# Shaping a nanobody against a DUF7768 domain

The surface this nanobody covers combines helices bearing charged side chains, strands rich in valine, and loops with exposed isoleucines. It belongs to a DUF7768 domain-containing protein from Bacillota. All structures and binding effects here are computed, not measured, and may be mistaken.

Target sequence: MKKAYICSPYRAESEKEMKRNLEYARELTRKALEDGMAPVTPHLYMTQCLNEEDPWEREIGLKAGLELLKGCDFLMVGIRYGISEGMNKEIVAAEVVGLDVVNADKLHYKLKDEKLRGSV

Starting nanobody: QVQLQESGGGLVQPGGSLRLSCAASGSISGHVSMGWYRQTPGNQRELVATITSSTGTNYADSLKGRFTISRENAENTVYLQMNSLKPEDTAIYYCKYSQFSRSGRLKSYWGQGTQVTVSS

A model of the two together, with the target as the first chain:
Amino acid sequence: MKKAYICSPYRAESEKEMKRNLEYARELTRKALEDGMAPVTPHLYMTQCLNEEDPWEREIGLKAGLELLKGCDFLMVGIRYGISEGMNKEIVAAEVVGLDVVNADKLHYKLKDEKLRGSV
Amino acid sequence: QVQLQESGGGLVQPGGSLRLSCAASGSISGHVSMGWYRQTPGNQRELVATITSSTGTNYADSLKGRFTISRENAENTVYLQMNSLKPEDTAIYYCKYSQFSRSGRLKSYWGQGTQVTVSS
Repeated sequence: MKKAYICSPYRAESEKEMKRNLEYARELTRKALEDGMAPVTPHLYMTQCLNEEDPWEREIGLKAGLELLKGCDFLMVGIRYGISEGMNKEIVAAEVVGLDVVNADKLHYKLKDEKLRGSV
Repeated sequence: QVQLQESGGGLVQPGGSLRLSCAASGSISGHVSMGWYRQTPGNQRELVATITSSTGTNYADSLKGRFTISRENAENTVYLQMNSLKPEDTAIYYCKYSQFSRSGRLKSYWGQGTQVTVSS
């Protein structure tokens, strides 16, 4: 079973956008599970334990995520809402360690009757 | 394919400044990131700075405060402002452009390199 690091936005200007980002992260995590992969999605749980608005705590979370990324087989990038500064750092780190970086929105889904809106 | 045009290198005295530019053209499908790496003889290319389509930035720690990456007018062009240059900044600076291919894999393209020489 391959380990997939889920790379998608978390930080947002409003609670509505933050909620949207968390829902997207859950969606991408589900996609990885349906493809028979072990997803690693730190921004679904680390953000419950750290204050994202504290620069020191944000740096701790980012650093821990990068350590988990090194243990994965590839990086799945969700680009629906753009590529943030944190995502950029993760993509660069993935390239340095030699992980394949893939567009999560291009992965095939095995879904019962559910259609994904295709673009990006 | 994607072609990169780099400019702005040259000879400068210690403490001086240079501004590098890189323009991407060709089969552009919306970049993931653009940026700069540098290389000295006998060493691997090292990160200098990258910027995403959403203006997220990433800098090598040793270069913080002296170098600034920016984008201009959504023209697939990035700039690297290099201030307070030191002899150890002497290197070939390579532009890197990354985008997702149609298969969904991240592909990177490199420029020819531009020489920056800081004479002591």

Numbering runs sequentially along each chain, with no antibody scheme. Edits always refer to the binder, whose binding loops are CDR1, CDR2 and CDR3. Each round builds on the best design so far and is compared with it.

## CDR2 and CDR3 along the helices and strands

What happens with G56L, N58S and G104L? The backbone of binder Gly56 hydrogen-bonds to target Asn88, binder Asn58 rests against target Lys89, and binder Gly104 pairs backbones with target Asn103. By the model, the variant is much less likely to bind, and it finds no reliable pose. Leucine may be too bulky for either glycine site.

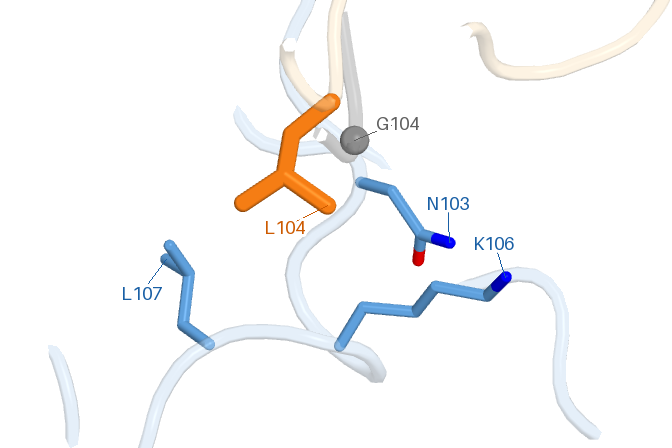
G104L near target Asn103, Lys106 and Leu107, with the old side chain gray, the new one orange and target residues blue. Throughout, dashed lines are the polar contacts of just the one model drawn; only those that persist from model to model count as bonds in the text.

How do N58D, K96T, F100I and L106M fare? Besides Asn58, they replace binder Lys96, salt-bridged to target Glu95; binder Phe100, lying on target Val77, Val101, Val102 and Asn103; and binder Leu106, against target Glu95 and Val101. The design comes out far behind in the prediction, with its placement uncertain. Losing both a charge pair and a broad aromatic surface could explain that.

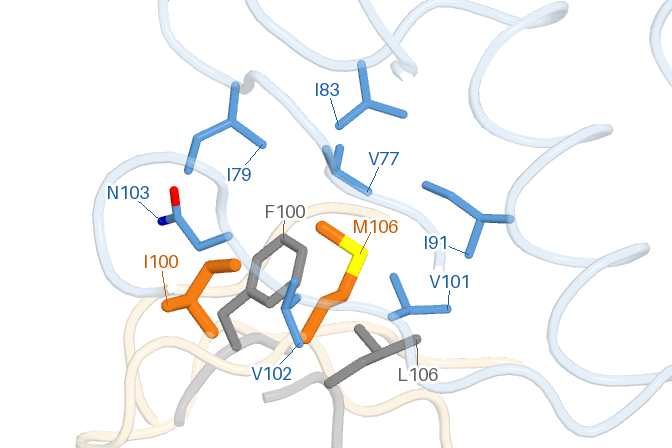
L106M and F100I beside target Val77, Ile91 and Val101.

What about G56A and N58D, at the CDR2 residues touching target Asn88 and Lys89? Predicted binding is essentially unchanged, and the starting design stays. Binder Ala56 now nestles against target Ser84 and Glu85. Binder Asp58 forms a salt bridge with target Lys89 but also nears the negative Glu85, so attraction and repulsion may cancel.

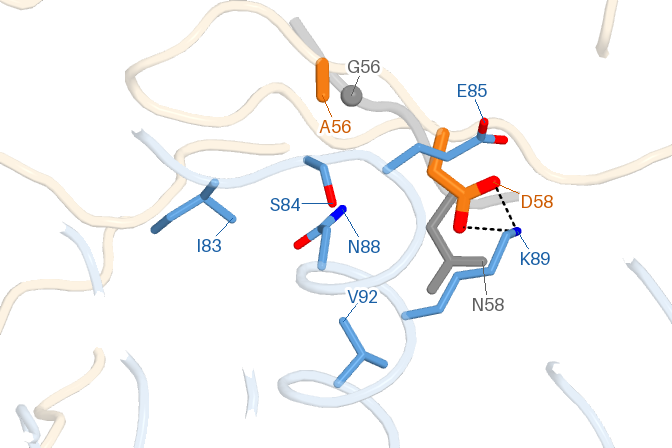
G56A and N58D near target Ser84, Glu85, Asn88 and Lys89.

What follows from V32F, G56N, N58S and F100S? Binder Val32, in CDR1, leans on target Ile83, and the other edits revisit the Asn88, Lys89 and strand contacts. The set is predicted to weaken binding sharply, and no dependable pose emerges. Serine probably leaves the target's valines uncovered, while phenylalanine at 32 may crowd its neighbors.

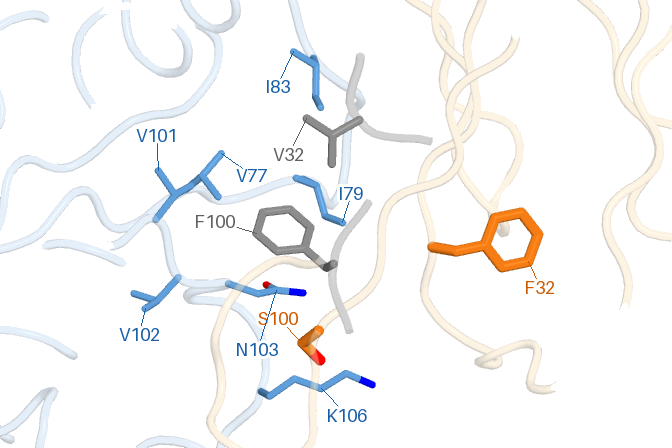
F100S and V32F with target Val77, Ile83 and Val101.

How does the model judge G56S, S98T and F100V? Binder Ser98 only grazes target Glu95, while Gly56 and Phe100 hold target Asn88 and the strands, respectively. Binding becomes far less likely, and the model cannot settle on a complex. Valine is hydrophobic but perhaps too short to cover what the ring covers.

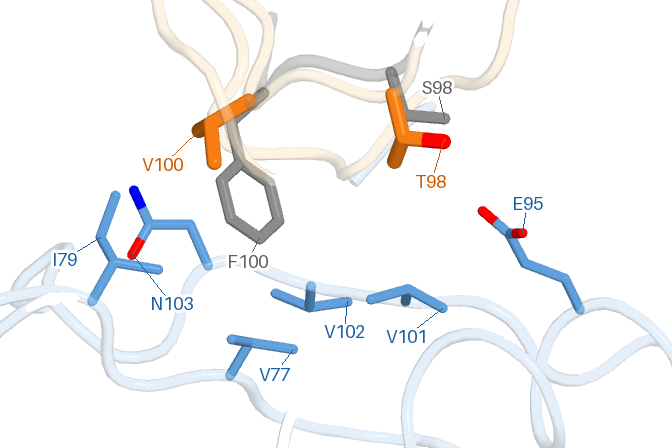
F100V and S98T near target Val77, Glu95 and Val101.

What do F100M and L106I do to the two CDR3 side chains that meet target Val101? The pair falls far behind in the prediction, without a trustworthy pose. Both replacements remain hydrophobic, which suggests that shape matters too: methionine lacks a flat face, and isoleucine branches closer to the backbone than leucine.

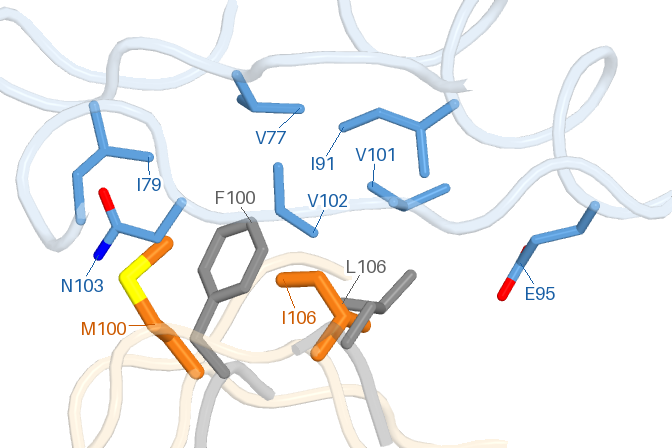
L106I and F100M laid onto the earlier design's pose, near target Val77, Ile91 and Val101.

And R105I with S108R? Binder Arg105 makes a salt bridge to target Asp100, and binder Ser108 hydrogen-bonds to target Glu95. These edits are predicted to weaken binding. Binder Ile105 reaches target Leu111, and binder Arg108 pairs with target Glu95. The new contacts apparently do not repay the lost ones, though neither edit can be singled out.

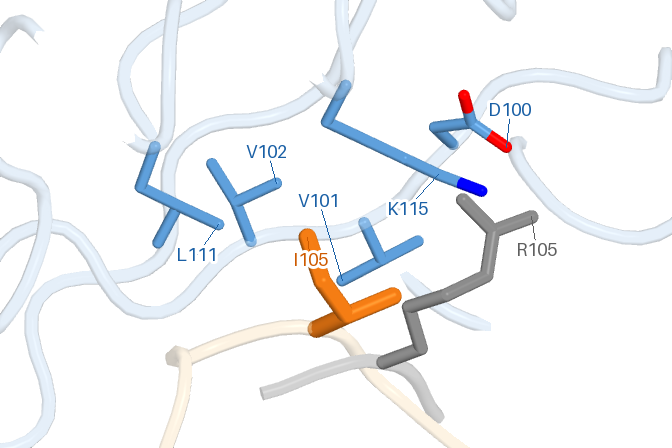
R105I among target Asp100, Val101, Val102 and Leu111.

Where do N58D and F100Y lead, changing the residues on target Lys89 and the valine patch? The model finds this variant much less likely to bind and cannot place it with confidence. N58D was tolerated alongside G56A, so suspicion falls on tyrosine, whose hydroxyl may lack room or a polar partner.

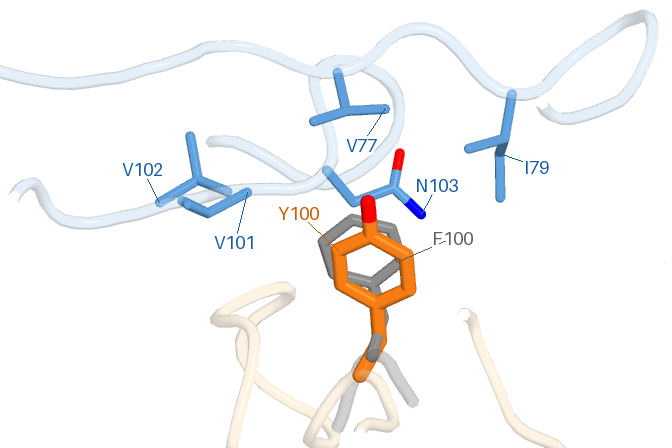
F100Y against target Val77, Val101, Val102 and Asn103.

## The loop around Ile83 and its flanks

What is the effect of S54D, T57G and G104A? Binder Ser54 hydrogen-bonds to the backbone of target Ile83, binder Thr57 brushes target Glu85 and Asn88, and binder Gly104 pairs with target Asn103. The variant comes out behind in the prediction. Both hydrogen bonds survive and binder Asp54 touches target Gly82 and Ile83, but Gly57 has no stable contact and Asn58 leaves target Lys89. The added glycine may loosen CDR2.

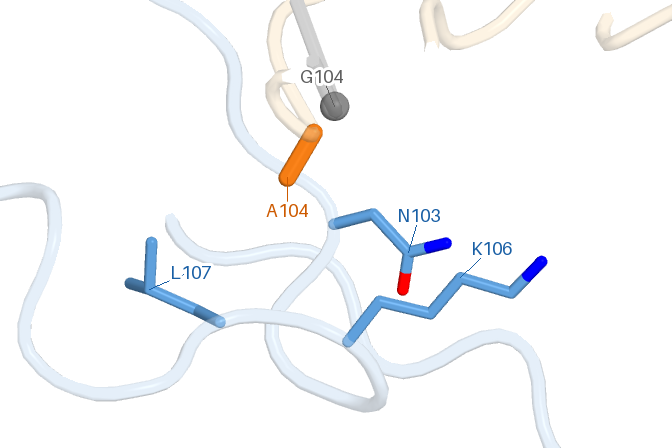
G104A beside target Asn103, Lys106 and Leu107.

How do S33T, N58S and L106V turn out? Binder Ser33 skims target Asn88, Asn58 meets target Lys89, and Leu106 covers target Glu95 and Val101. Predicted binding weakens greatly, and the pose is unresolved. Shortening the side chains at 58 and 106 plausibly costs packing on both sides of the interface.

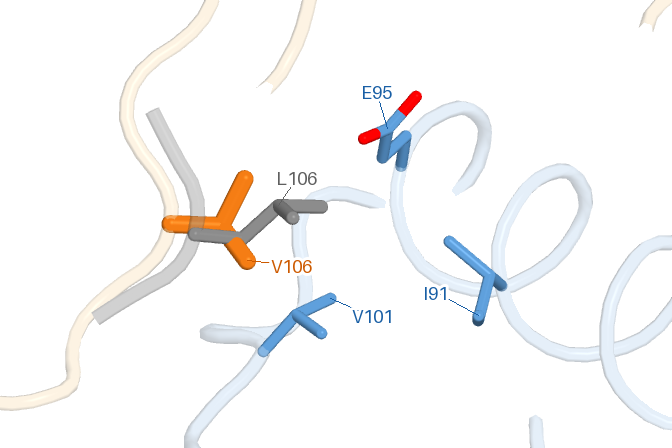
L106V near target Ile91, Glu95 and Val101.

What comes of S33F, G56R, F100S and G104Y? The first two replace small residues beside target Asn88, and the others alter the binder's contacts with the strands. By the model, binding is far less likely, with no convincing arrangement of the two proteins. Crowding at three small positions and loss of the Phe100 ring are all plausible causes.

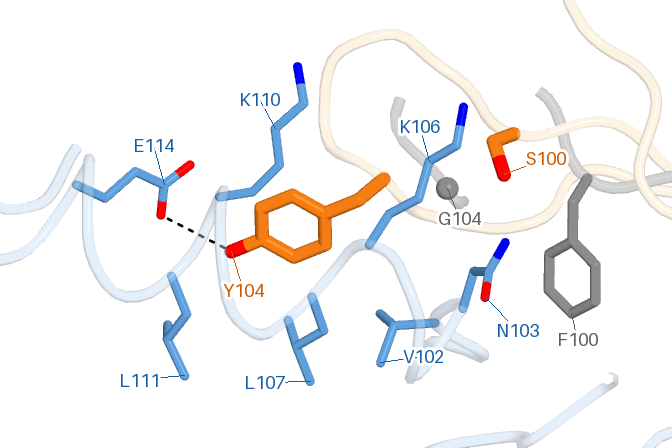
G104Y and F100S near target Val102, Asn103, Lys106 and Leu107.

What about S54W, T57N and F100I? They remove the binder's serine bond to target Ile83, a light touch on target Glu85 and Asn88, and the ring on the strands. The prediction puts this design far behind and gives no firm pose. Tryptophan may not fit against the target loop, though F100I also appeared in an earlier large loss.

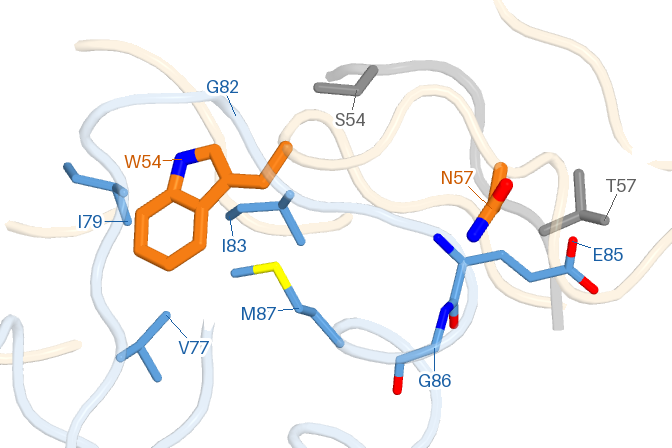
S54W and T57N laid onto the earlier design's pose, near target Gly82, Ile83 and Glu85.

## CDR1 and the surface around Glu95

How do S29T, G56A, N58D and L106Y work together? Binder Ser29 has no lasting target contact, Gly56 and Asn58 touch target Asn88 and Lys89, and Leu106 lies on target Glu95 and Val101. The combination is predicted to strengthen binding and becomes the best design so far.

Binder Tyr106 adds target Ile91 while keeping the backbone bond to Val101. Binder Ala56 and Asp58 sit much as in round 3, with Asp58 also pressing on target Glu85, but binder Thr50 loses its bond to target Asn88. The CDR2 pair alone was neutral and Thr29 makes no steady contact, so packing at 106 is a plausible, unproven source of the gain.

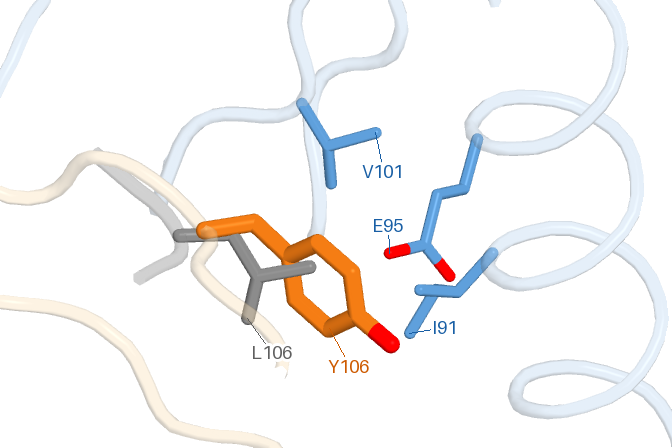
L106Y with target Ile91, Glu95 and Val101.

What do H31L and R105L change? Binder His31 has no persistent target contact, and in this design Arg105 merely brushes target Val101. The variant is more likely to bind, by the model, and both edits carry forward. Binder Leu31 still makes no steady contact, and Leu105 only grazes target Val101 and Val102, so the contacts do not explain the gain.

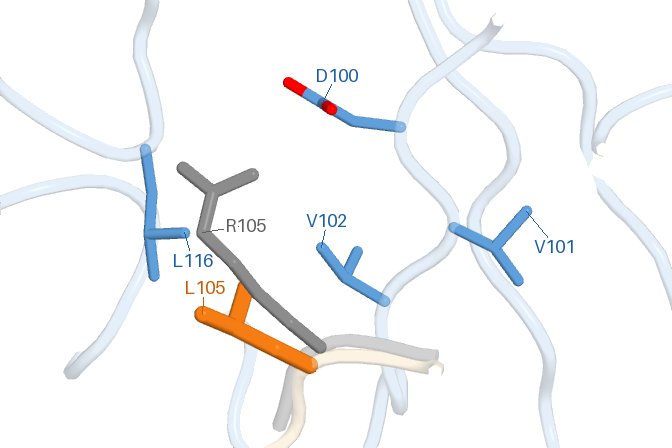
R105L near target Asp100, Val101 and Val102.

What happens with D58Q, R102S, Y106D and S108D? Binder Asp58 lies against target Glu85, Arg102 skims target Lys106, Tyr106 covers target Ile91, Glu95 and Val101, and Ser108 bonds to that glutamate. The edits are predicted to weaken binding severely, leaving no credible pose. Two new acids near target Glu95 would probably repel it, and aspartate is a poor partner for Ile91 and Val101.

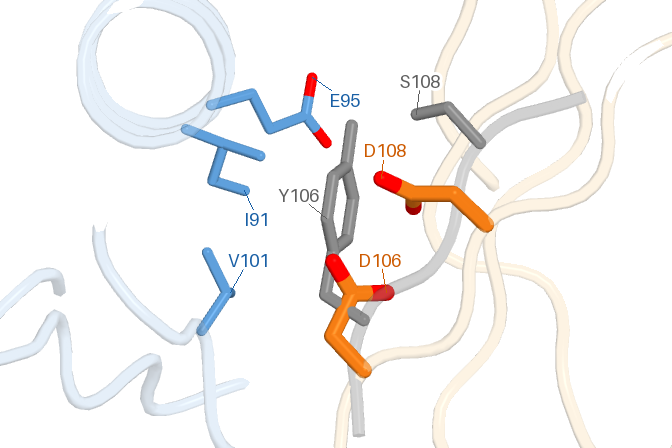
Y106D and S108D beside target Ile91, Glu95 and Val101.

How does the pair A56V and S108Y fare? Binder Ala56 fits against target Ser84 and Glu85, while Ser108 hydrogen-bonds to target Glu95. The design comes out behind in the prediction. Binder Val56 keeps only target Glu85, and Tyr108 lies on target Glu95 without the hydrogen bond. Binder Thr50 regains target Asn88, but the smaller side chains seem to suit this surface better.

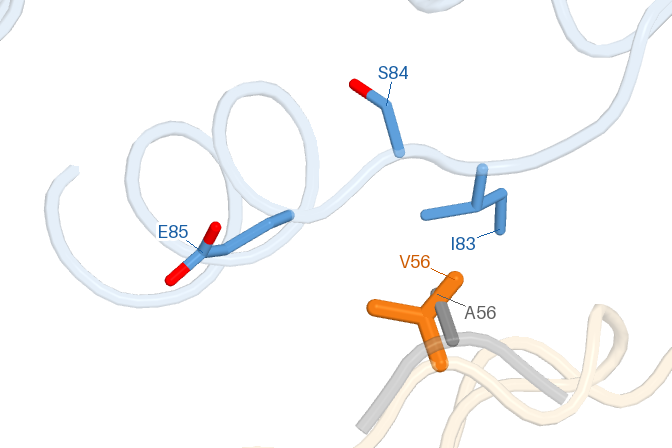
A56V next to target Ile83, Ser84 and Glu85.

## The patch around Val77 and Ile79

What is the result of T57P and F100M? Binder Thr57 hardly touches target Glu85, whereas Phe100 spreads over the strands. The model rates binding as much less likely. Binder Met100 retains target Val77, Val102 and Asn103 but loses Val101. Binder Pro57 makes no steady contact, and Ala56 slips off target Ser84. Thinner strand coverage and a distorted CDR2 may both contribute.

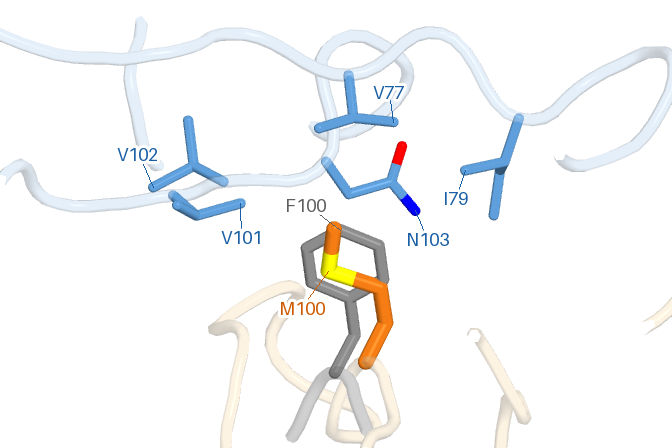
F100M over target Val77, Val101, Val102 and Asn103.

Where do G30I, Y106L and K107R take the design? Binder Gly30 and Lys107 have no stable target contacts, and Tyr106 sits on target Ile91, Glu95 and Val101. This variant comes out ahead in the prediction and is now the best design so far. Binder Ile30 reaches target Ile79, a new hydrophobic contact that may account for the gain. Arg107 gains no steady partner, and the restored Leu106 keeps the tyrosine's contacts, so reaching target Ile91 needs no ring.

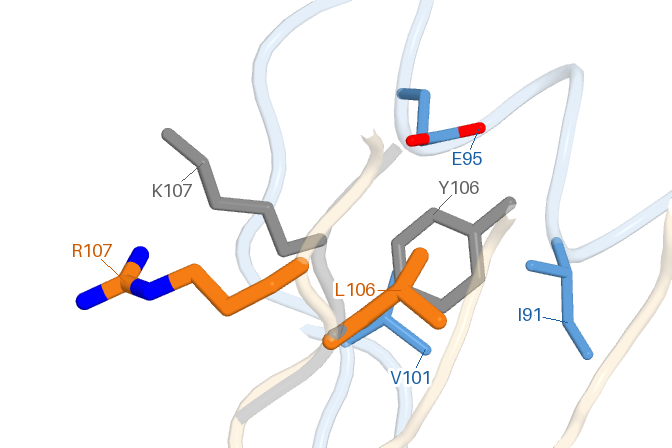
Y106L and K107R near target Ile91, Glu95 and Val101.

And S54N, D58E, R102Q and L106F? Binder Ser54 bonds to target Ile83, Asp58 touches target Glu85, Arg102 grazes target Lys106, and Leu106 covers target Ile91, Glu95 and Val101. Together the edits are predicted to weaken binding. Binder Asn54 touches target Gly82 and Ile83 but loses the hydrogen bond, a possible cause. Binder Glu58 meets target Lys89 while staying near the like-charged Glu85, and Gln102 and Phe106 keep their predecessors' contacts.

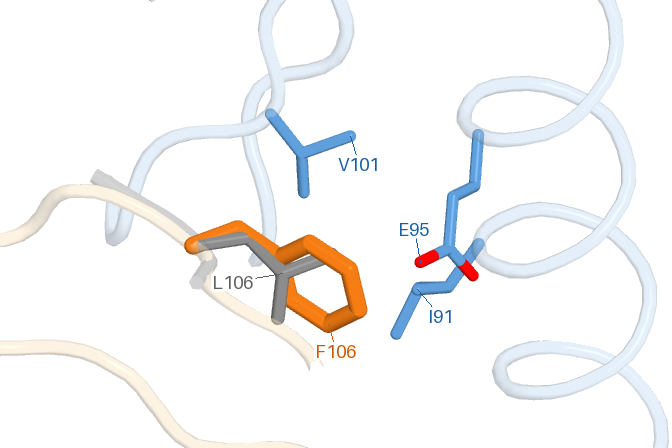
L106F against target Ile91, Glu95 and Val101.

## The interface as a whole

The overall best is the round 18 design, carrying S29T, G30I, H31L, G56A, N58D, R105L and K107R. It comes out far ahead of the start in the prediction, with a confidently modelled interface.

Final nanobody: QVQLQESGGGLVQPGGSLRLSCAASGSITILVSMGWYRQTPGNQRELVATITSSTATDYADSLKGRFTISRENAENTVYLQMNSLKPEDTAIYYCKYSQFSRSGLLRSYWGQGTQVTVSS

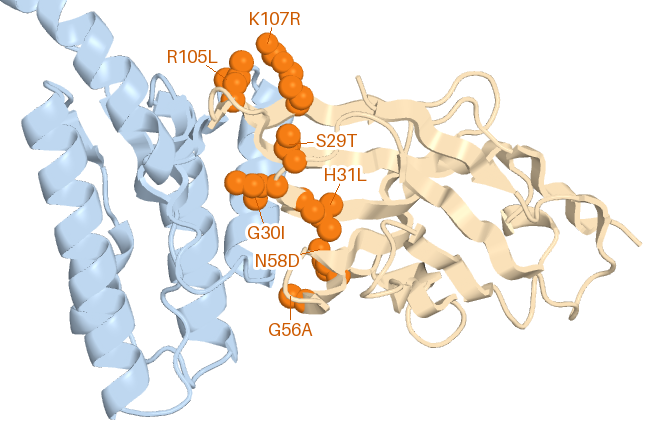
The final complex, with the target pale blue, the binder pale orange and side chains that differ from the start as orange spheres.

What does this target want from a binder? The predictions favor phenylalanine at binder position 100, over target Val77, Val101, Val102 and Asn103. Every variant replacing it falls far behind, although each carries other edits too. They also favor leucine or tyrosine at 106 against target Ile91, Glu95 and Val101, with the backbones of binder 104 and 106 bonded to target Asn103 and Val101. Binder Lys96 and Ser108 supply a positive charge and a hydroxyl for target Glu95.

Along the target's loops, the model favors hydrophobic Ile30 and Val32 on target Ile79 and Ile83, and small hydroxyl-bearing Thr52 and Ser54 bonded to the Ile83 backbone. Binder Ala56 fits target Ser84 and Glu85, while Asp58 is tolerated despite that nearby acid.

The predictions argue against bulk at binder 56 or 104, shorter or beta-branched side chains at 106, acids facing target Glu95, and glycine or proline at 57. These cautions all come from combined edits, so they are inferences about each position.